Student: What is the target?

Tutor: A KOW domain-containing protein from Alicyclobacillaceae, possibly just one domain of it. The site combines strands and loops, with several isoleucines and the C-terminal tail.

Student: The target sequence is: MRIRSTPQPLHIGDSVTVYTTGSGPGNQGLTGIILRKSDKSLSIGLFPIGTPPIQSGQIIHGPIVAIATIFISHITTVIQRIS

The starting antibody Fv, numbered sequentially along each chain, is: VH: EVQLVQSGAEVKKPGASVKVSCKASGYTFTLHNMYWVRQAPGQGLEWIGEIAPASGASNFNEKFKSRATLTVDTSTSTAYLELSSLRSEDTAVYYCARGKYAGYWGQGTLVTVSS VL: DIQMTQSPSSLSASVGDRVTITCKASQNIYLLLAWFQQKPGKAPKGLIYSASSLHSGVPSRFSGSGSGTDFTLTISSLQPEDFATYYCQQVLYPPYTFGQGTKVEIK

Co-folded model of the target and the binder:
Amino acid sequence: MRIRSTPQPLHIGDSVTVYTTGSGPGNQGLTGIILRKSDKSLSIGLFPIGTPPIQSGQIIHGPIVAIATIFISHITTVIQRIS
Amino acid sequence: EVQLVQSGAEVKKPGASVKVSCKASGYTFTLHNMYWVRQAPGQGLEWIGEIAPASGASNFNEKFKSRATLTVDTSTSTAYLELSSLRSEDTAVYYCARGKYAGYWGQGTLVTVSS
Amino acid sequence: DIQMTQSPSSLSASVGDRVTITCKASQNIYLLLAWFQQKPGKAPKGLIYSASSLHSGVPSRFSGSGSGTDFTLTISSLQPEDFATYYCQQVLYPPYTFGQGTKVEIK
Repeated sequence: MRIRSTPQPLHIGDSVTVYTTGSGPGNQGLTGIILRKSDKSLSIGLFPIGTPPIQSGQIIHGPIVAIATIFISHITTVIQRIS
Repeated sequence: EVQLVQSGAEVKKPGASVKVSCKASGYTFTLHNMYWVRQAPGQGLEWIGEIAPASGASNFNEKFKSRATLTVDTSTSTAYLELSSLRSEDTAVYYCARGKYAGYWGQGTLVTVSS
Repeated sequence: DIQMTQSPSSLSASVGDRVTITCKASQNIYLLLAWFQQKPGKAPKGLIYSASSLHSGVPSRFSGSGSGTDFTLTISSLQPEDFATYYCQQVLYPPYTFGQGTKVEIK
């Protein structure tokens, strides 16, 4: 069973905070830049641990220190800026 | 419709300061960073910096960091670029643009620095 | 800073020609590249974001490709209104640098 999410279109290059199911790092939020997306997964370039989440409204910039590939079925929430 | 409308052309002497405004409409001002870019006559595009309107936090191209100030007035949905200690090589059209991919641009503000 | 190098600096082509402009980044920028068109006396206009995605309203004759350090803007059949200067920009991290531009002239 997939958790249904119908967010606004996500674009490569958008800064996001992604929350996932389970006890991994995603339940506290993964903040970074979308590098790739597919029908089943989202790859984000992670900013350093401690980077404020998107909902804080602060400028998000810095080095990508890791890449997370997240299956969309494990995503509970994606926070992104809207137009 | 998203619009960015900038203040009019300015003529300045060396050593002066200039403040260019960019009034935004058609979107929630606090949800998108504002970028500033300039273009000297006959030259390419040069990124100056960005501001996040919700926090006021700014980030600059190091070339401009000592002389540039970015501010916003969220009550009027207006962003400002101030550039001090002007020199003749600062003569350029100054643009505001919304967002990382710069999908929406202001019309540009010509700043001429001459003695 | 990430340096962006475009080639050629200028070109002349006939209506109907296929035009290719390249952009090279000094380090890996993944797909985080934008292309802009600027006509004389006007503000730049976004053409392509995320290396290959067209902005709304951009004609389908424009396309972008590439990843990592090497990127290409292609105009499949040049039209008279495509006379302009084209810029790439990396948007990975600041300063978000532009290429030096490519001027396209229509013969």

How do they meet?

Tutor: Everything said here about structure and binding is computed, not measured. Heavy-chain CDR-H1 lies against the target's tail, Arg81 to Ser83, and CDR-H2 against target Ile59 and His61. CDR-H3 and the light chain surround target Ile12, with light-chain loops also reaching Leu35, His61 and Ile64. Each step is compared with the best design so far, the reference.

Student: How do heavy-chain A57I, N59S and K100T affect the favourability of binding?

Tutor: It is predicted to go down. In CDR-H2, Ala57 grazes target Ile59, while Asn59 rests on target Ile59 and His61. Lys100 in CDR-H3 skims target Gly13, Ser15 and Ile33. The variant has no reliable pose, so no single mutation can be blamed.

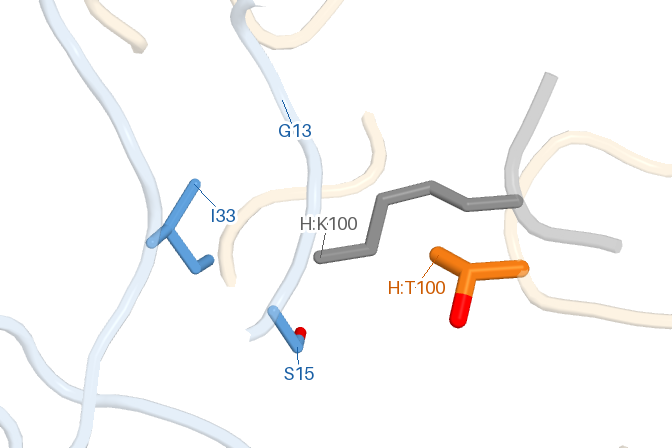
Heavy-chain K100T near target Gly13, Ser15 and Ile33, with the old side chain gray, the new one orange and target residues blue. In every panel, a dashed line is a polar contact in that particular model; the discussion ignores those that don't recur across predictions.

Student: Do heavy-chain N33V and R98Q loosen the hold on the target?

Tutor: Yes, the predicted hold is reduced, and the binder's placement becomes uncertain. Asn33 in CDR-H1 hydrogen-bonds to target Arg81, which valine's side chain cannot do. Arg98 in CDR-H3 has no lasting target contact, but might support its loop.

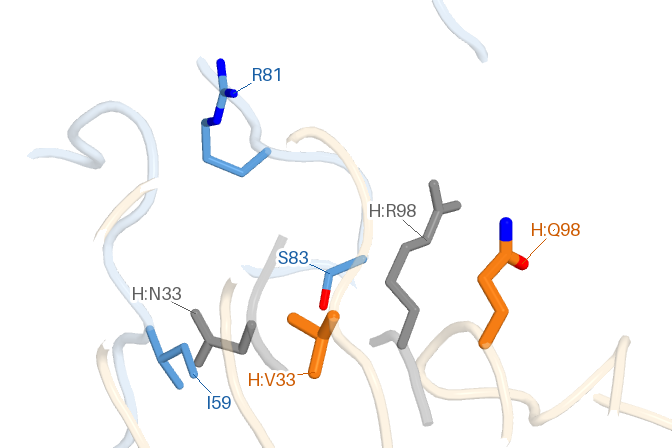
Heavy-chain N33V and R98Q with target Ile59, Arg81 and Ser83.

Student: Do heavy-chain L31D and Y101W make a weaker or stronger partner?

Tutor: Stronger, by prediction, and this becomes the reference. In CDR-H1, Leu31 lies against target Ile82, whereas aspartate only brushes Ser83. In CDR-H3, tryptophan keeps tyrosine's hydrogen bond to the target Ile12 backbone. Heavy-chain Lys100 settles onto target Gly13, while light-chain Leu92 leaves target Ile64. These exchanges do not clearly explain the gain.

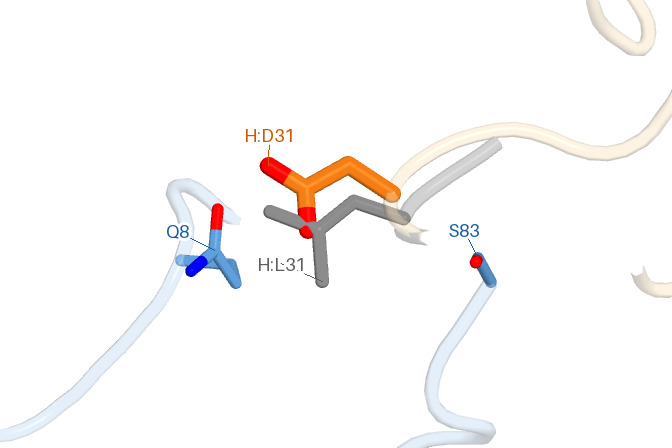
Heavy-chain L31D with target Gln8 and Ser83, the old binder laid onto the new pose.

Student: What do heavy-chain A52Q and A54W do to binding?

Tutor: Its computed favourability falls. In CDR-H2, Ala52 just reaches target Arg81 and Ala54 has no consistent contact. Neither replacement finds a steady partner, and heavy-chain Glu50 loses its packing on target Ile59. The added bulk may displace the loop.

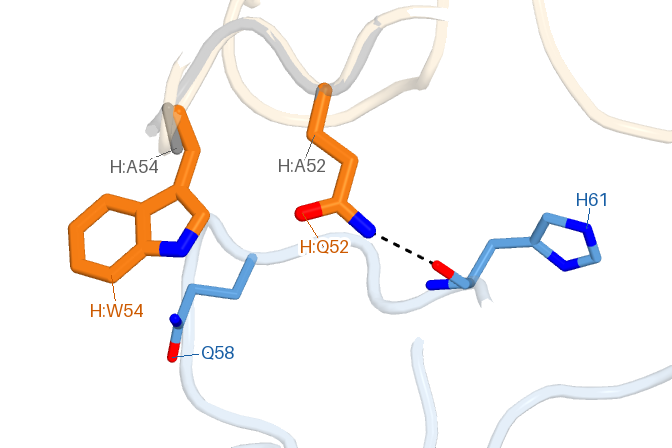
Heavy-chain A52Q and A54W with target Gln58 and His61, the old binder laid onto the new pose.

Student: Do heavy-chain S58G and light-chain S50G reduce the hold?

Tutor: No, the modelled hold is about the same, so the reference stays. Heavy-chain position 58 in CDR-H2 grazes target Ile59 either way. Light-chain position 50 in CDR-L2 gives up a faint touch on target Ile12, and light-chain Leu32 comes off target Gly13. Neither serine seems to contribute much here.

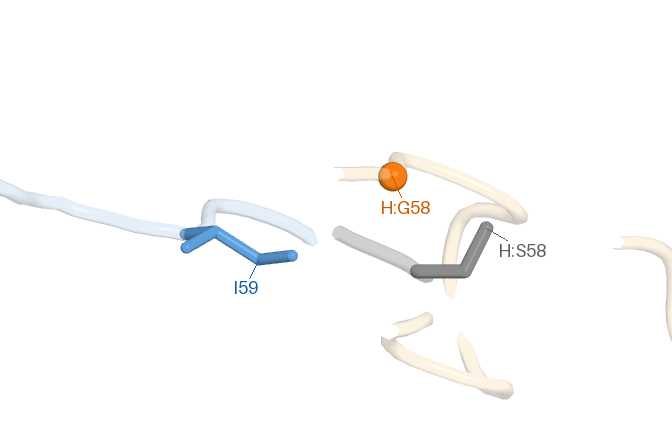
Heavy-chain S58G beside target Ile59.

Student: Is the variant with heavy-chain D31I and light-chain Y96F weaker or stronger?

Tutor: Stronger, the prediction suggests, and both carry forward. Where aspartate brushes target Ser83, heavy-chain Ile31 packs against Ile82 and makes a backbone-to-backbone hydrogen bond with Ser83. In CDR-L3, light-chain Tyr96 has no steady partner, but phenylalanine meets target His61. Dropping the hydroxyl may let the ring sit closer, though either mutation could supply the gain.

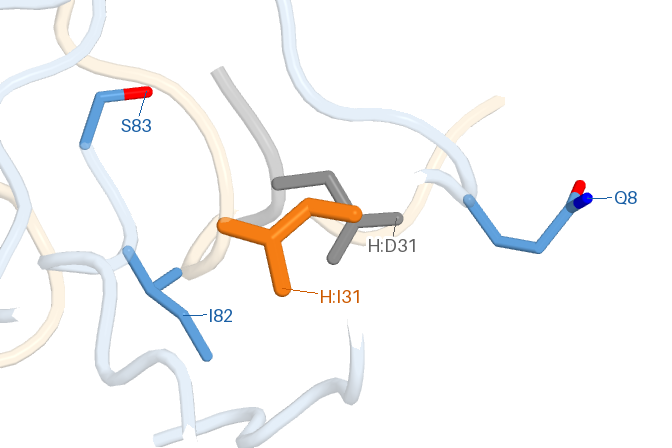
Heavy-chain D31I with target Gln8, Ile82 and Ser83.

Student: How does binding respond to heavy-chain A54D and A57D?

Tutor: Its predicted favourability goes up, giving a new reference. In CDR-H2, previously idle position 54 forms a salt bridge with target Arg81. Position 57 keeps its packing on target Ile59 and adds a hydrogen bond to that residue's backbone. Heavy-chain Lys100 also reaches target Ser83. Both carboxylates find polar partners unavailable to alanine's methyl group, which plausibly explains the gain.

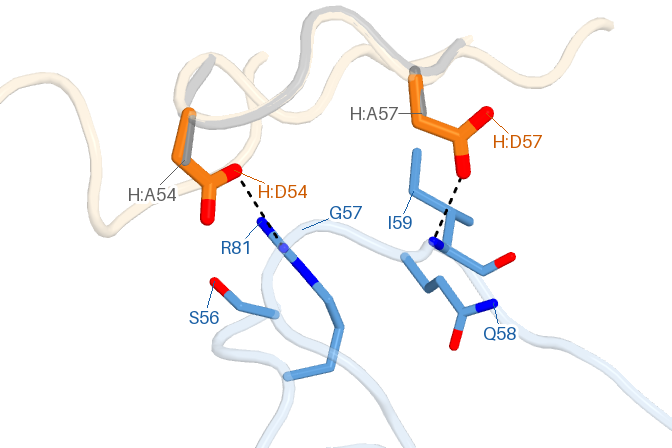
Heavy-chain A54D and A57D with target Gly57, Gln58, Ile59 and Arg81.

Student: Do light-chain S50Y and P94I weaken the hold?

Tutor: Yes, the predicted hold drops sharply, and no convincing complex emerges. In the reference, Ser50 sits against target Ile12, and Pro94 in CDR-L3 against target His61. Since glycine is tolerated at 50, tyrosine may simply be too large. Alternatively, losing proline may relax a loop that needs its shape.

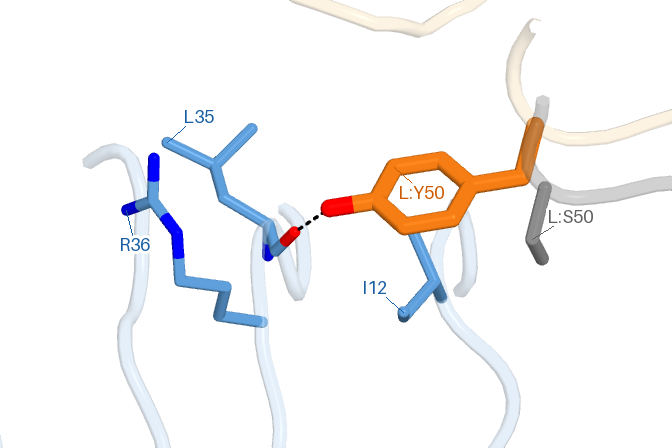
Light-chain S50Y with target Ile12, Leu35 and Arg36.

Student: Do heavy-chain D54G and K100D, with light-chain L32P, give a weaker or stronger partner?

Tutor: Much weaker, as modelled, with no dependable pose. Glycine cannot keep the salt bridge to target Arg81. Heavy-chain Lys100 hydrogen-bonds to the target Gly13 backbone and lies against Gly13 and Ser83; aspartate is shorter and oppositely charged. Light-chain Leu32 in CDR-L1 covers target Ile12 and Ile33, and proline could distort that loop. Any of these might be responsible.

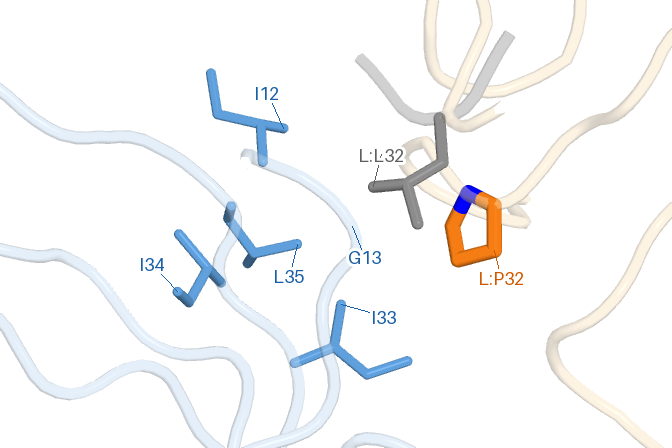
Light-chain L32P with target Ile12, Gly13, Ile33 and Leu35.

Student: How favourable is binding with heavy-chain K100S and light-chain L31F?

Tutor: Far less so, by prediction, and the pose is unresolved. Serine probably cannot span lysine's distance to target Gly13. Light-chain Leu31 in CDR-L1 nestles against target Ile12, where a rigid ring may fit poorly.

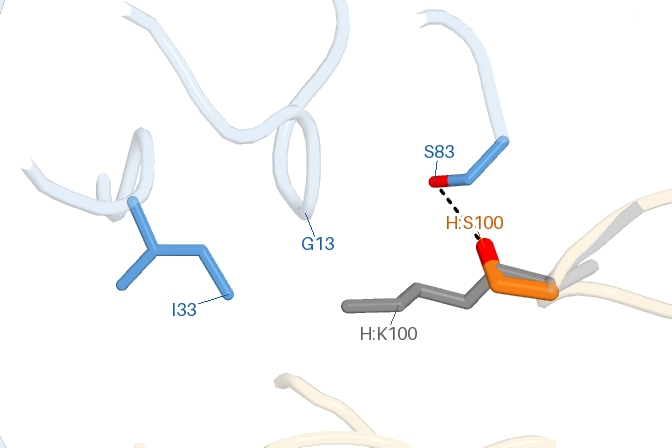
Heavy-chain K100S with target Gly13, Ile33 and Ser83.

Student: Do heavy-chain I31D, S55T and K100R reduce the hold?

Tutor: No, the computed hold becomes firmer, and all three join the reference. Ile31 by now only grazes target Ile82; aspartate packs there and bonds backbone to backbone with Ser83. Thr55 in CDR-H2 keeps serine's packing and hydrogen bond at target Gly57. Arg100 keeps lysine's Gly13 contacts and trades Ser83 for a hydrogen bond to target His61, perhaps because its guanidinium offers more donors.

Student: Does anything else shift?

Tutor: Light-chain Tyr93 leaves target Gly62 to pack against Ile64 and hydrogen-bond to its backbone. Heavy-chain Asn59 gains target Ile59, while heavy-chain Asn33 loses its bond to target Arg81. The credit cannot be divided among the mutations.

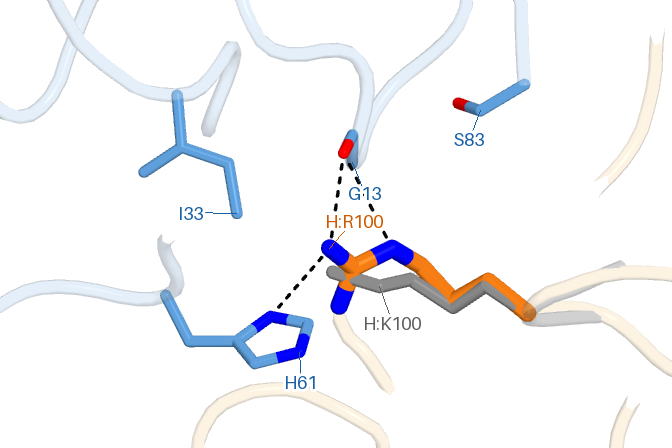
Heavy-chain K100R with target Gly13, Ile33, His61 and Ser83.

Student: Is the variant with heavy-chain D31S and D57N and light-chain Y30L weaker or stronger?

Tutor: It is predicted to be far weaker, and cannot be placed reliably. In the reference, heavy-chain Asp31 holds the target's tail and Asp57 engages target Ile59; both lose their charge. Light-chain Tyr30 in CDR-L1 spreads over target Leu35 and Ile67, which the smaller leucine may cover less well.

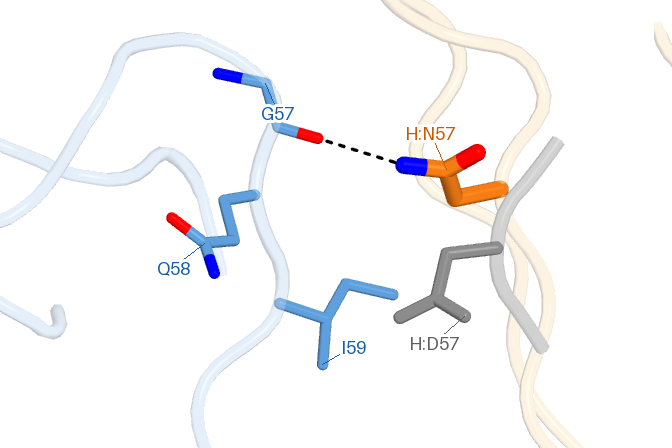
Heavy-chain D57N with target Gly57, Gln58 and Ile59.

Student: How do heavy-chain H32K and W101H affect binding?

Tutor: Its modelled favourability goes down. His32 in CDR-H1 rests on target Ser83, whereas lysine just brushes Ile82. Trp101 packs against target Ile12 and hydrogen-bonds to its backbone; histidine only skims His11 and Ile12. Light-chain Leu31 and Leu32 also lose target Arg36 and Leu35, respectively. The smaller ring may lack the reach of tyrosine or tryptophan.

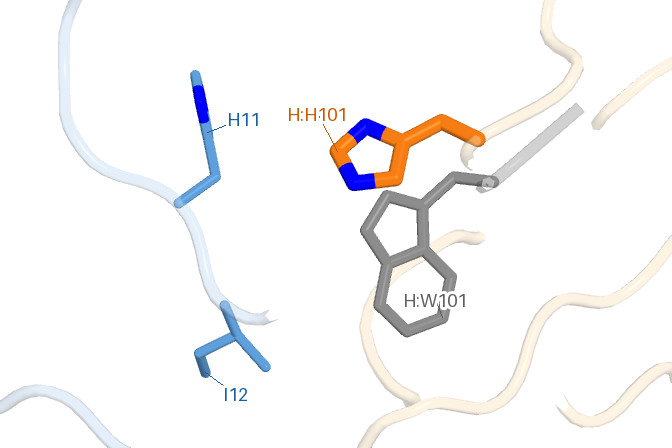
Heavy-chain W101H with target His11 and Ile12.

Student: Do heavy-chain D57F and light-chain Y30F loosen the hold?

Tutor: No, the predicted hold is essentially unaffected, and the reference stands. Heavy-chain Phe57 exchanges the packing and hydrogen bond at target Ile59 for packing on Gly57 and Gln58. Light-chain Phe30 covers target Leu35 and Ile67 as tyrosine does. Unless the effects cancel, neither that carboxylate nor that hydroxyl seems essential.

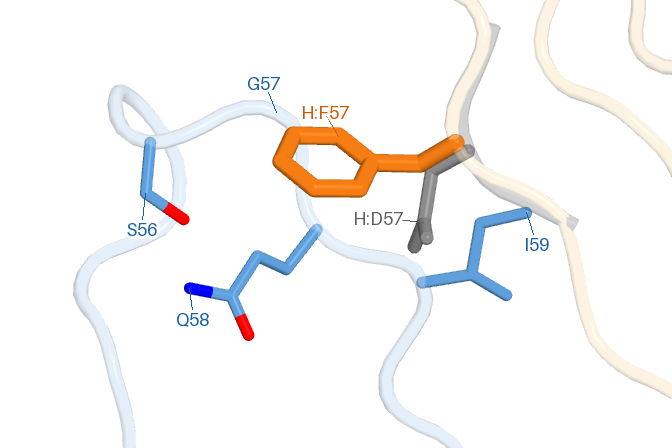
Heavy-chain D57F with target Gly57, Gln58 and Ile59.

Student: Do heavy-chain D31E and R100L make a weaker or stronger partner?

Tutor: Far weaker, the prediction indicates, with no trustworthy pose. Glutamate keeps the charge but lengthens the side chain beside target Ile82 and Ser83. Leucine's side chain cannot make arginine's hydrogen bonds to target Gly13 and His61. That is a plausible cause, although it is not isolated.

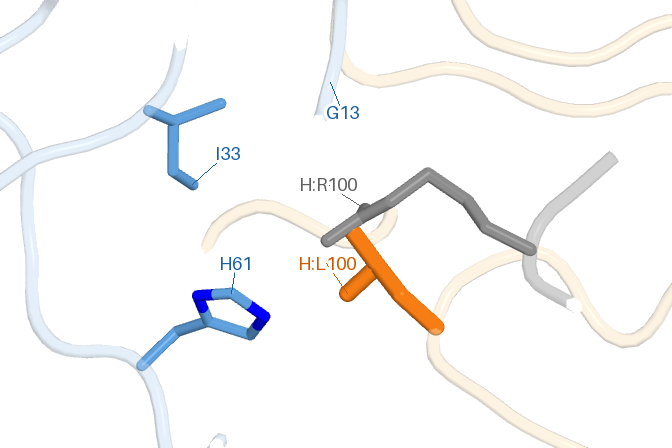
Heavy-chain R100L with target Gly13, Ile33 and His61.

Student: Which design is best overall?

Tutor: The reference from step eleven, predicted to bind far better than the start. It carries heavy-chain L31D, A54D, S55T, A57D, K100R and Y101W, plus light-chain Y96F.

Its sequence is: VH: EVQLVQSGAEVKKPGASVKVSCKASGYTFTDHNMYWVRQAPGQGLEWIGEIAPDTGDSNFNEKFKSRATLTVDTSTSTAYLELSSLRSEDTAVYYCARGRWAGYWGQGTLVTVSS VL: DIQMTQSPSSLSASVGDRVTITCKASQNIYLLLAWFQQKPGKAPKGLIYSASSLHSGVPSRFSGSGSGTDFTLTISSLQPEDFATYYCQQVLYPPFTFGQGTKVEIK

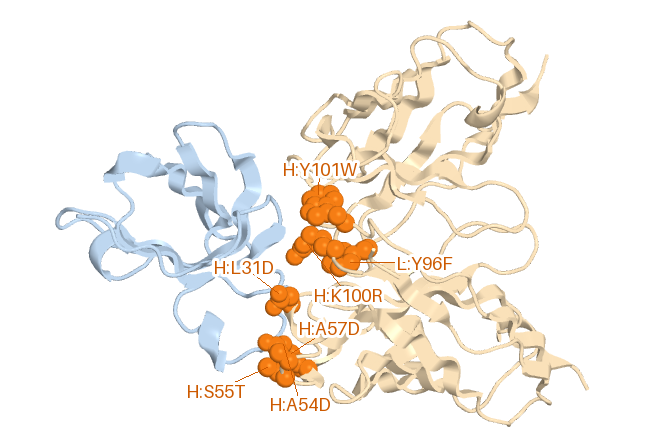
The whole final complex, with the target pale blue, the binder pale orange and side chains that differ from the start as orange spheres.

Student: What does this target want from a binder?

Tutor: The predictions favor a long, positive hydrogen-bond donor at heavy-chain 100, facing target Gly13, and a large aromatic at 101, facing Ile12. They favor aspartate at heavy-chain 54 for target Arg81, and a small hydroxyl side chain at 55 for Gly57. Heavy-chain 57 accepts aspartate or phenylalanine. Heavy-chain 31 takes aspartate or isoleucine, probably because its hydrogen bond to the tail uses the backbone.

On the light chain, they favor an aromatic at 30 and leucines at 31 and 32 over the patch formed by target Ile12, Leu35 and Ile67. Light-chain Tyr93, Pro94 and Phe96 gather around target His61.

They disfavor short or uncharged replacements at heavy-chain 100, a small ring at 101, extra bulk at heavy-chain 52 and 54 or light-chain 31 and 50, and removing light-chain Pro94 or adding proline at light-chain 32. Since the mutations always come in groups, each preference remains an inference.